Engineer: The target is the RTX toxin-activating lysine-acyltransferase from Yersinia, with this sequence: MIQGDNKVLLLESSEIQEIMGGVMLLTQRSPLHRAYLVSEWYQQIYPAITLNQFRYYTDEHGNPLAFCNWAFLSKKNMNEILSGERDIRKEDWQSGSNMFFPEMIAPYGHAKMMATDLRRNILSSRKGERVCAIRGQPNKQNSLAKPRVQWFKI

The starting minibinder is: DKDKLTVLQRKSAAFYAYSYRKFKENAEKNGEKIKLSPEKVAKIEELLKKFDEGTMTSADYKKLAKLYD

In silico complex, binder last:
């Protein structure tokens, strides 16, 4: 498993390439993420990796299991992005104090493990803060479902 | 590119497509008629066709989102 909470560590080019490749495979297993344009995929994934604002999970053989990233946004940037008015830009990822998770990709059932890891190892110093992500179960049964912004208290 | 979908809109449209198709599949699996008006079904299917073809605009997306209200 390659950890994203490696403060001040610089990733080698080969390490970045490995993560990018693994994440590409993960997105193809997700109905929501495989619809991306290539440029959108890059825009949503790569900047966070260069900023060490991500977690990438593999099994014992190096097969990708899950990925998430996060941005620290100003209120203005968060409002514009969450409204769907525009996409996140490279300069937005460290623009403020509001934590948003643009991508949470766990197509093999590892969402709970990922949430536990984040609370324990990334969010522990932010107790009392609120963070947000886009959530939604695609369909529970016999009803139409909608995605929504979900806020979590740490 | 004012008519272009943002990533959030594209992800949401993908979610709407998946949700509708599972909803329809479940109704068929149970031998039941889909519980939406024929007019609403036609509108949803028209917009999802645009999504699949890569021609959905931001305006199309907003129409789709309203149908899920």
């Amino acid at each position: 498993m390659i950890q994203g909470d490696n403060k001040v560590l610089l990733l080698e080019s080969s390490e970045i390439q490995e993560i990018m490749g693994g994440v590409m495979l993960l997105t193809q297993r997700s109905p929501l993420h495989r619809a991306y344009l290539v440029s959108e995929w890059y825009q949503q994934i790569y900047p966070a990796i260069t900023l060490n604002q991500f977690r990438y999970y593999t099994d014992e053989h190096g097969n990708p299991l899950a990925f998430c990233n996060w941005a620290f946004l100003s209120k203005k940037n968060m409002n514009e992005i969450l409204s769907g008015e525009r996409d996140i830009r490279k300069e937005d990822w460290q623009s403020g104090s509001n934590m948003f998770f643009p991508e949470m990709i766990a197509p093999y059932g590892h969402a709970k493990m990922m949430a536990t890891d984040l609370r324990r190892n990334i969010l522990s110093s932010r107790k009392g803060e609120r963070v947000c992500a886009i959530r939604g179960q695609p369909n529970k049964q016999n009803s139409l479902a909608k995605p929504r912004v979900q806020w979590f208290k740490i | 590119d004012k008519d272009k979908l943002t990533v959030l809109q594209r992800k949401s449209a993908a979610f709407y497509a998946y949700s509708y198709r599972k909803f329809k599949e479940n109704a068929e699996k149970n031998g039941e008629k889909i519980k939406l008006s024929p007019e609403k079904v036609a509108k949803i299917e028209e917009l999802l066709k645009k999504f699949d073809e890569g021609t959905m605009t931001s305006a199309d997306y907003k129409k789709l989102a309203k149908l899920y209200d």

Analyst: Every structure here, and every gain, loss or tie in binding, is computed rather than measured.

Engineer: The first mutant swaps binder Thr6 to Asp and Tyr20 to Ala. Thr6 hydrogen-bonds to the target's Gly84 backbone and touches Arg86, while Tyr20 rests on target Leu144. Is binding better or worse?

Analyst: Far worse, by prediction, so the starting sequence remains the working design. No reliable bound arrangement emerges. Losing threonine's hydroxyl or tyrosine's ring could be responsible, but the two can't be separated here.

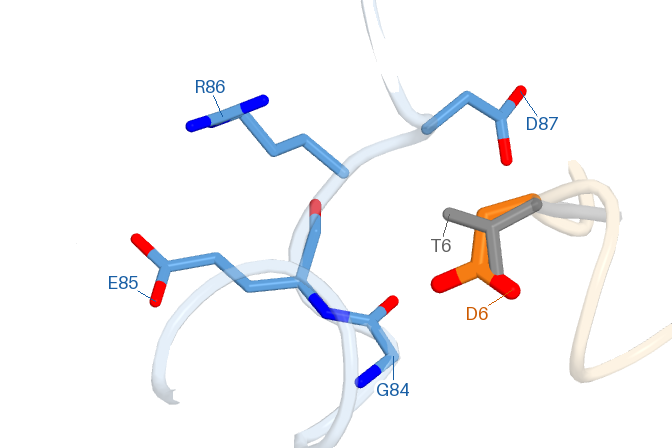
Thr6 to Asp, overlaid on the earlier pose, with the old side chain gray, the new one orange and target residues Gly84 to Asp87 blue. In every panel, a dashed line is a polar contact in that particular model; the text counts only contacts that most of the models share.

Engineer: Binder Ser19 hydrogen-bonds to the target's Ala145 backbone. True or false: Ser19 to Gln would boost affinity.

Analyst: False; predicted affinity stays level, and the swap is set aside. Gln19 keeps that bond and reaches target Leu144, while binder Phe15 and Tyr20 lose some contact with the same loop. The changes may cancel.

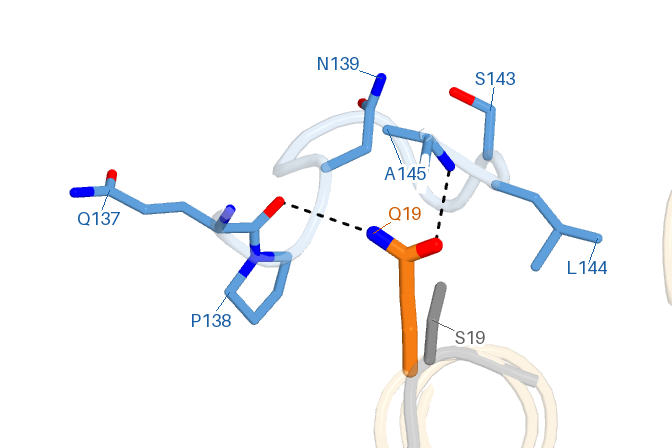
Ser19 to Gln, beside target Pro138, Leu144 and Ala145.

Engineer: Binder Phe23 lies against target Asn142, Ser143 and Leu144. Does Phe23 to Ser damage binding?

Analyst: It doesn't; modelled binding is stable, though Phe23 stays. Serine only grazes target Lys140, Gln141 and Ser143, so the ring apparently contributes little against this largely polar loop.

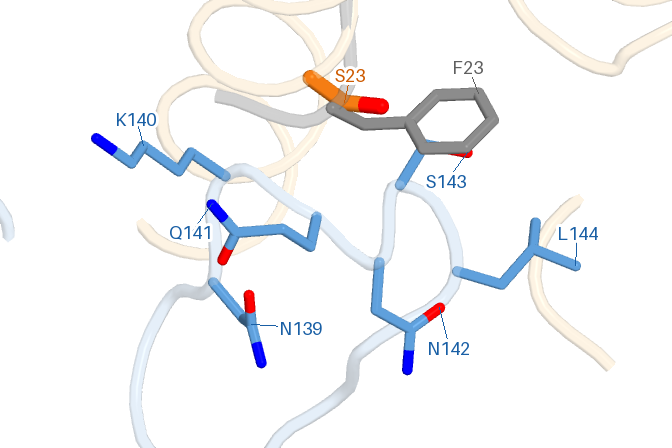
Phe23 to Ser, beside target residues Asn139 to Leu144.

Engineer: How would Lys22 to Arg with Tyr68 to Phe change the binder's engagement? Lys22 has no lasting target contact, and Tyr68 touches target Leu144 and Lys146.

Analyst: The pair strengthens predicted engagement and enters the working design. Arg22 brushes target Asn139, Lys140 and Gln141, Phe68 keeps only Leu144, and binder Ser19 gains target Pro138. These modest shifts don't clearly explain the improvement or assign it to either swap.

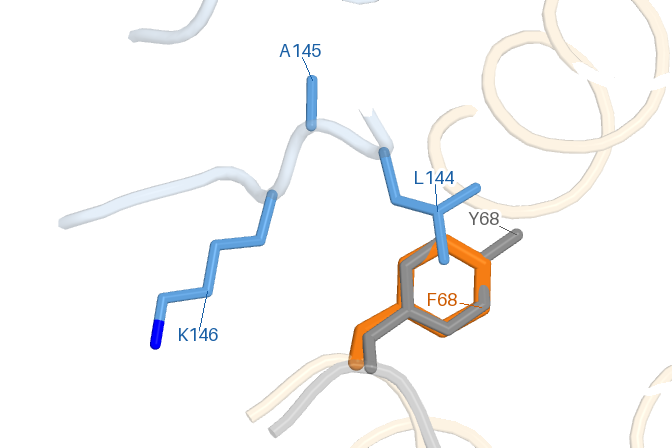
Tyr68 to Phe, beside target Leu144, Ala145 and Lys146.

Engineer: Binder Thr6 still bonds to the target's Gly84 backbone and touches Arg86. Is Thr6 to Gln likely to make the binder stickier?

Analyst: No, it is predicted to be far less sticky, with no dependable placement on the target, so Thr6 stays. Glutamine can hydrogen-bond too, which suggests that this loop needs threonine's compact, branched shape and closely held hydroxyl. That would also fit the Asp mutant.

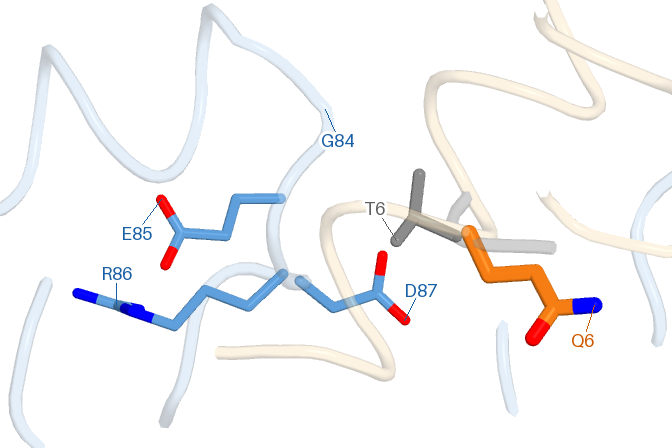
Thr6 to Gln, overlaid on the earlier pose beside target residues Gly84 to Asp87.

Engineer: Binder Lys11 touches target Leu32, hydrogen-bonds to Tyr36 and the Pro102 backbone, and forms a salt bridge with Glu103. Binder Ser19 meets target Pro138 and bonds to Ala145. Do Lys11 to Tyr and Ser19 to Leu leave binding better or worse?

Analyst: Much worse in the predictions, and both are dropped. Tyr11 touches target Leu32, Tyr36 and Ile134 but loses the salt bridge and hydrogen bonds. Leu19 keeps Pro138 without the Ala145 bond. Nonpolar contact seems a poor substitute for these polar links, though either swap could dominate.

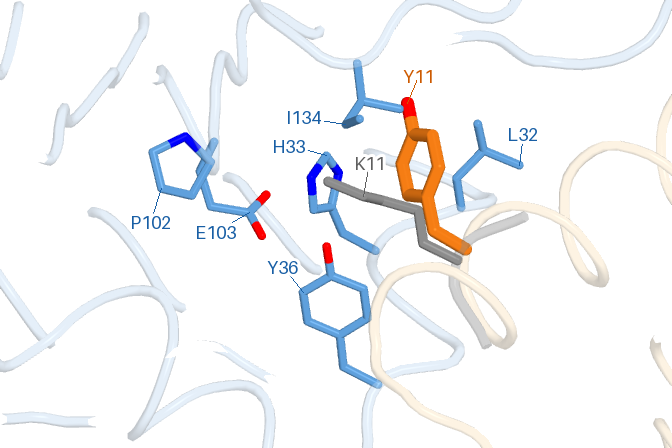
Lys11 to Tyr, among target Leu32, Tyr36, Pro102, Glu103 and Ile134.

Engineer: Take binder Lys11 again, with its links to target Tyr36, Pro102 and Glu103. True or false: Lys11 to Arg would raise affinity.

Analyst: True, computed affinity goes up, and Arg11 joins the working design. It preserves those links and adds contact with target His33, although binder Leu8 loses target Leu82. Arginine's broad, flat tip probably fills the site better while keeping the positive charge that suits Glu103.

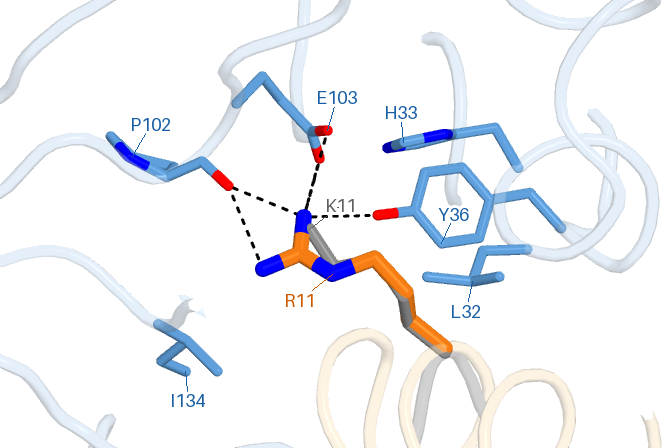
Lys11 to Arg, among target His33, Tyr36, Pro102 and Glu103.

Engineer: Binder Arg11 now holds that network, and binder Ala14 sits against target Leu32. Assess whether Arg11 to Leu with Ala14 to Ser damages binding.

Analyst: It does; predicted binding suffers badly, no convincing complex forms, and neither is kept. Leucine can supply neither the charge nor the side-chain hydrogen bonds, and serine puts a hydroxyl beside a greasy residue. Both are plausible costs.

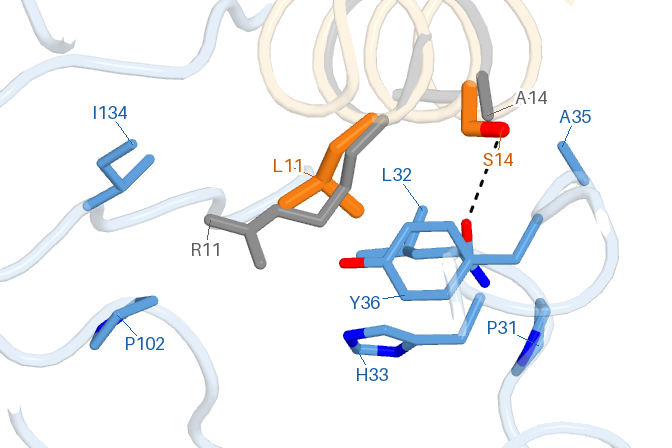
Arg11 to Leu and Ala14 to Ser, near target Leu32, His33, Tyr36 and Pro102.

Engineer: Binder Ala65, in the third helix, makes no regular contact with the target. What would Ala65 to Ser do to engagement?

Analyst: It leaves modelled engagement unchanged, so Ala65 remains. Ser65 hydrogen-bonds to target Lys146 through its own backbone, but such a bond at the rim may merely replace one with water.

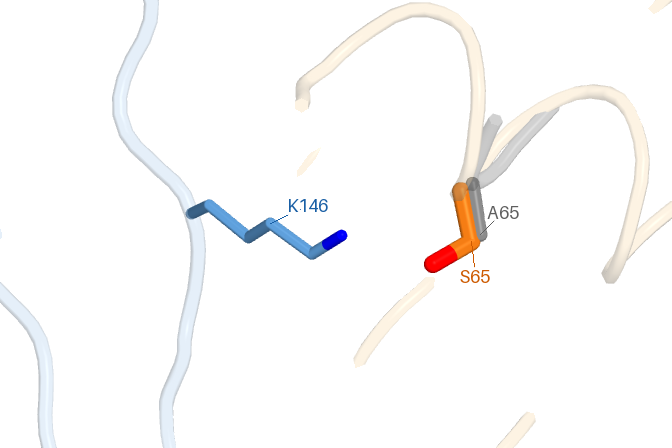
Ala65 to Ser, near target Lys146.

Engineer: Binder Phe68 rests on target Leu144. Is restoring the hydroxyl, Phe68 to Tyr, likely to make it stickier?

Analyst: No, likely unchanged, and the working design keeps Phe68. Tyr68 also touches Leu144, and binder Asn26 gains a hydrogen bond to target Asn142. Either ring seems adequate, which hints that Arg22 drove the earlier paired gain, although that came before Arg11 was present.

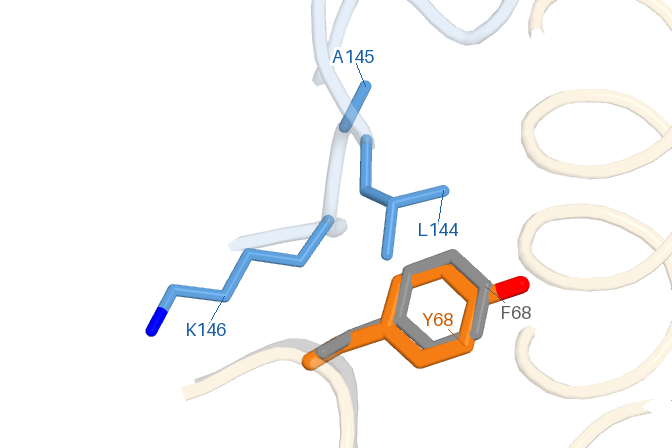
Phe68 to Tyr, beside target Leu144, Ala145 and Lys146.

Engineer: Binder Phe15 nestles among target Leu32, Gly136 to Pro138, and Ala145 to Pro147, while Phe68 touches Leu144. Tell me whether Phe15 to Asn with Phe68 to Met binds better or worse.

Analyst: Worse, as computed, so both rings stay. Asn15 retains only Leu32, Pro138 and Pro147. Met68 keeps Leu144 and adds a backbone hydrogen bond to Lys146, while binder Ser19 loses its Ala145 bond. A small polar residue probably underfills the space around position 15, but Met68 may share the blame.

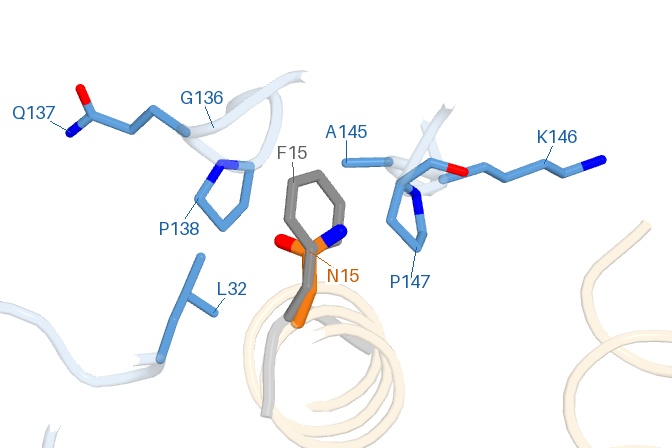
Phe15 to Asn, among target Leu32, Pro138, Lys146 and Pro147.

Engineer: Binder Val7 touches target Tyr36, Glu40, Gln44 and Asp87, and its backbone hydrogen-bonds to Asp87. True or false: Val7 to Tyr would boost affinity.

Analyst: False; expected affinity goes down, and the swap is discarded. Tyr7 keeps the same partners and the bond, so the contacts don't explain the decline. A bulky ring may crowd this mostly polar spot.

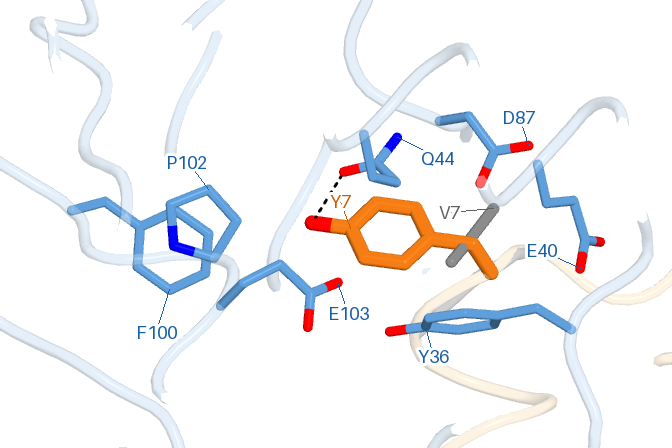
Val7 to Tyr, among target Tyr36, Glu40, Gln44 and Asp87.

Engineer: With binder Val7 in that same spot and Phe68 on target Leu144, does Val7 to Ala plus Phe68 to Tyr harm binding?

Analyst: It doesn't; predicted binding improves, making this the working design. Ala7 keeps Tyr36, Glu40, Gln44 and the backbone bond to Asp87, which binder Thr6 now touches too. Tyr68 reaches Lys146, and binder Asn26 again bonds to Asn142. Since Tyr68 alone was neutral, Ala7 is the likelier cause, perhaps by letting the helix settle closer.

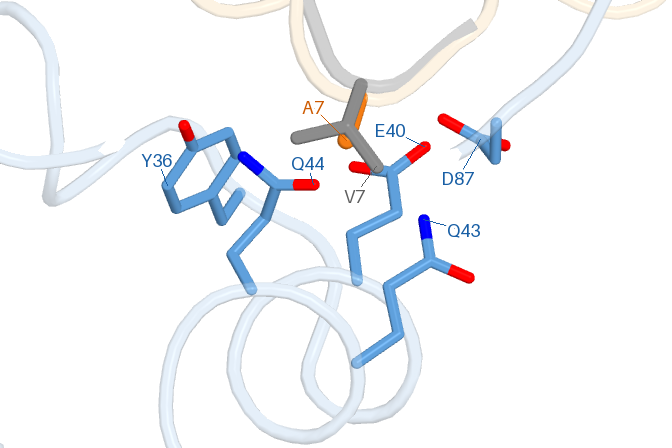
Val7 to Ala, among target Tyr36, Glu40, Gln44 and Asp87.

Engineer: Binder Leu5 skims target Glu40, and binder Asn26 hydrogen-bonds to the target's Gln141 backbone and to Asn142. How would Leu5 to Lys with Asn26 to Tyr change engagement?

Analyst: It sharply weakens predicted engagement, so neither carries forward. Lys5 only brushes Glu40 and Asp87, and Tyr26 touches Gln141 and Asn142 without bonding. Binder Thr6, Leu8 and Arg10 also lose contact with target Gly84, Phe100 and Glu40, respectively. The cause could be the missing amide, a disturbance around Lys5, or both.

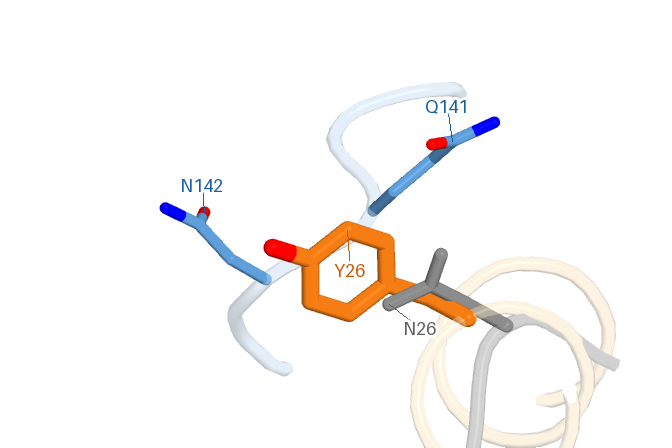
Asn26 to Tyr, beside target Gln141 and Asn142.

Engineer: Binder Tyr18 meets target Pro31, Pro138 and Asn139, and Phe23 lies along Asn142 to Leu144. Are Tyr18 to Gln and Phe23 to Leu likely to make the binder stickier?

Analyst: No, likely about the same, and they aren't adopted. Gln18 loses Pro31 but keeps Pro138 and hydrogen-bonds to Asn139, which binder Arg22 now leans on as well. Leu23 preserves the ring's partners. The new polar bond may offset the lost ring contact.

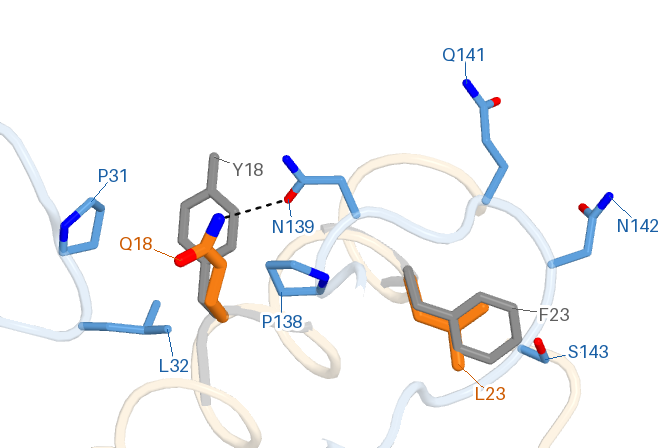
Tyr18 to Gln and Phe23 to Leu, near target Pro31, Pro138, Asn139 and Asn142.

Engineer: Binder Leu5 still skims target Glu40, and Phe23 still lines Asn142 to Leu144. Do Leu5 to Ile and Phe23 to Leu leave binding better or worse?

Analyst: Neither; computed binding looks about equal, and the working design stands. Both replacements keep their partners, though binder Leu8 loses target Ile134 and Asn26 loosens against Gln141. These positions seem tolerant of similar nonpolar side chains.

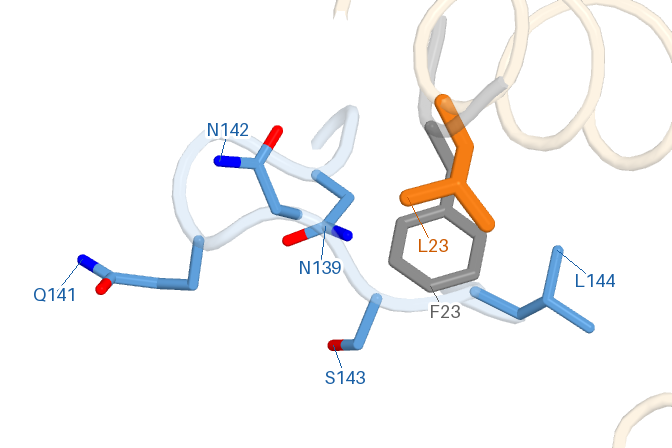
Phe23 to Leu, beside target Asn142, Ser143 and Leu144.

Engineer: Binder Phe23 has those same neighbors, and Tyr68 touches target Leu144 and Lys146. True or false: Phe23 to Ile with Tyr68 to Lys would increase affinity.

Analyst: False; predicted affinity falls, and both are dropped. Ile23 keeps its contacts, but Lys68 loses Leu144 and brings a positive charge near Lys146. Binder Tyr16 also shifts from Lys146 and Pro147 to Leu144. Given how tolerant position 23 has been, repulsion from Lys68 is the likelier cause, though it isn't isolated.

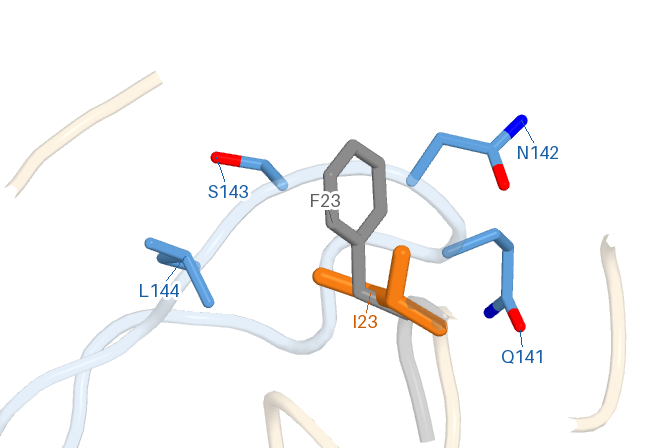
Phe23 to Ile, beside target residues Gln141 to Leu144.

Engineer: Which design comes out best overall?

Analyst: The working design carrying Val7 to Ala, Lys11 to Arg and Lys22 to Arg, with Tyr68 restored. It is predicted to bind far better than the start, through a confidently modelled interface. Its sequence is: DKDKLTALQRRSAAFYAYSYRRFKENAEKNGEKIKLSPEKVAKIEELLKKFDEGTMTSADYKKLAKLYD

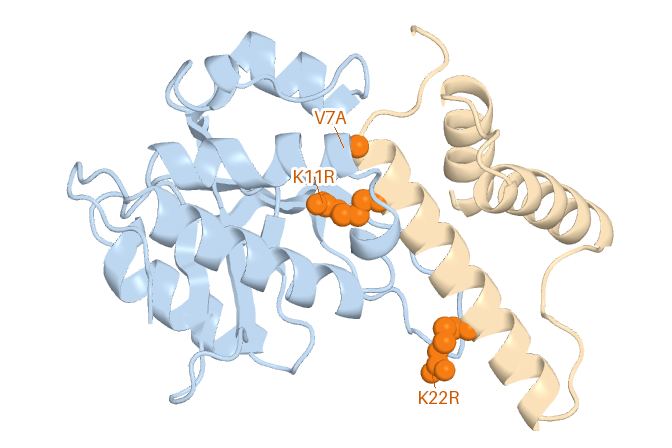
The final complex, with the target pale blue, the binder pale orange and the side chains that differ from the start as orange spheres.

Engineer: So what does this target want from a binder?

Analyst: The predictions favor an interface carried by the binder's first helix and the loop before it. They favor threonine at 6 beside target Gly84 and Arg86, a small residue at 7 with its backbone bonded to Asp87, and arginine at 11 linking Tyr36, Pro102 and Glu103. Evidence from paired swaps also supports a large nonpolar ring at 15, a hydrogen-bond donor at 19, asparagine at 26 and possibly arginine at 22.

Either Phe or Tyr at binder position 68 suits target Leu144, while positions 23 and 65 look forgiving. Binder Arg10 and Asp69 form salt bridges with target Glu40 and Lys146, but neither was varied. The predictions argue against replacing Thr6 or adding bulk at 7 and, less certainly, against removing the charge at 11, shrinking Phe15 or placing a positive charge beside target Lys146.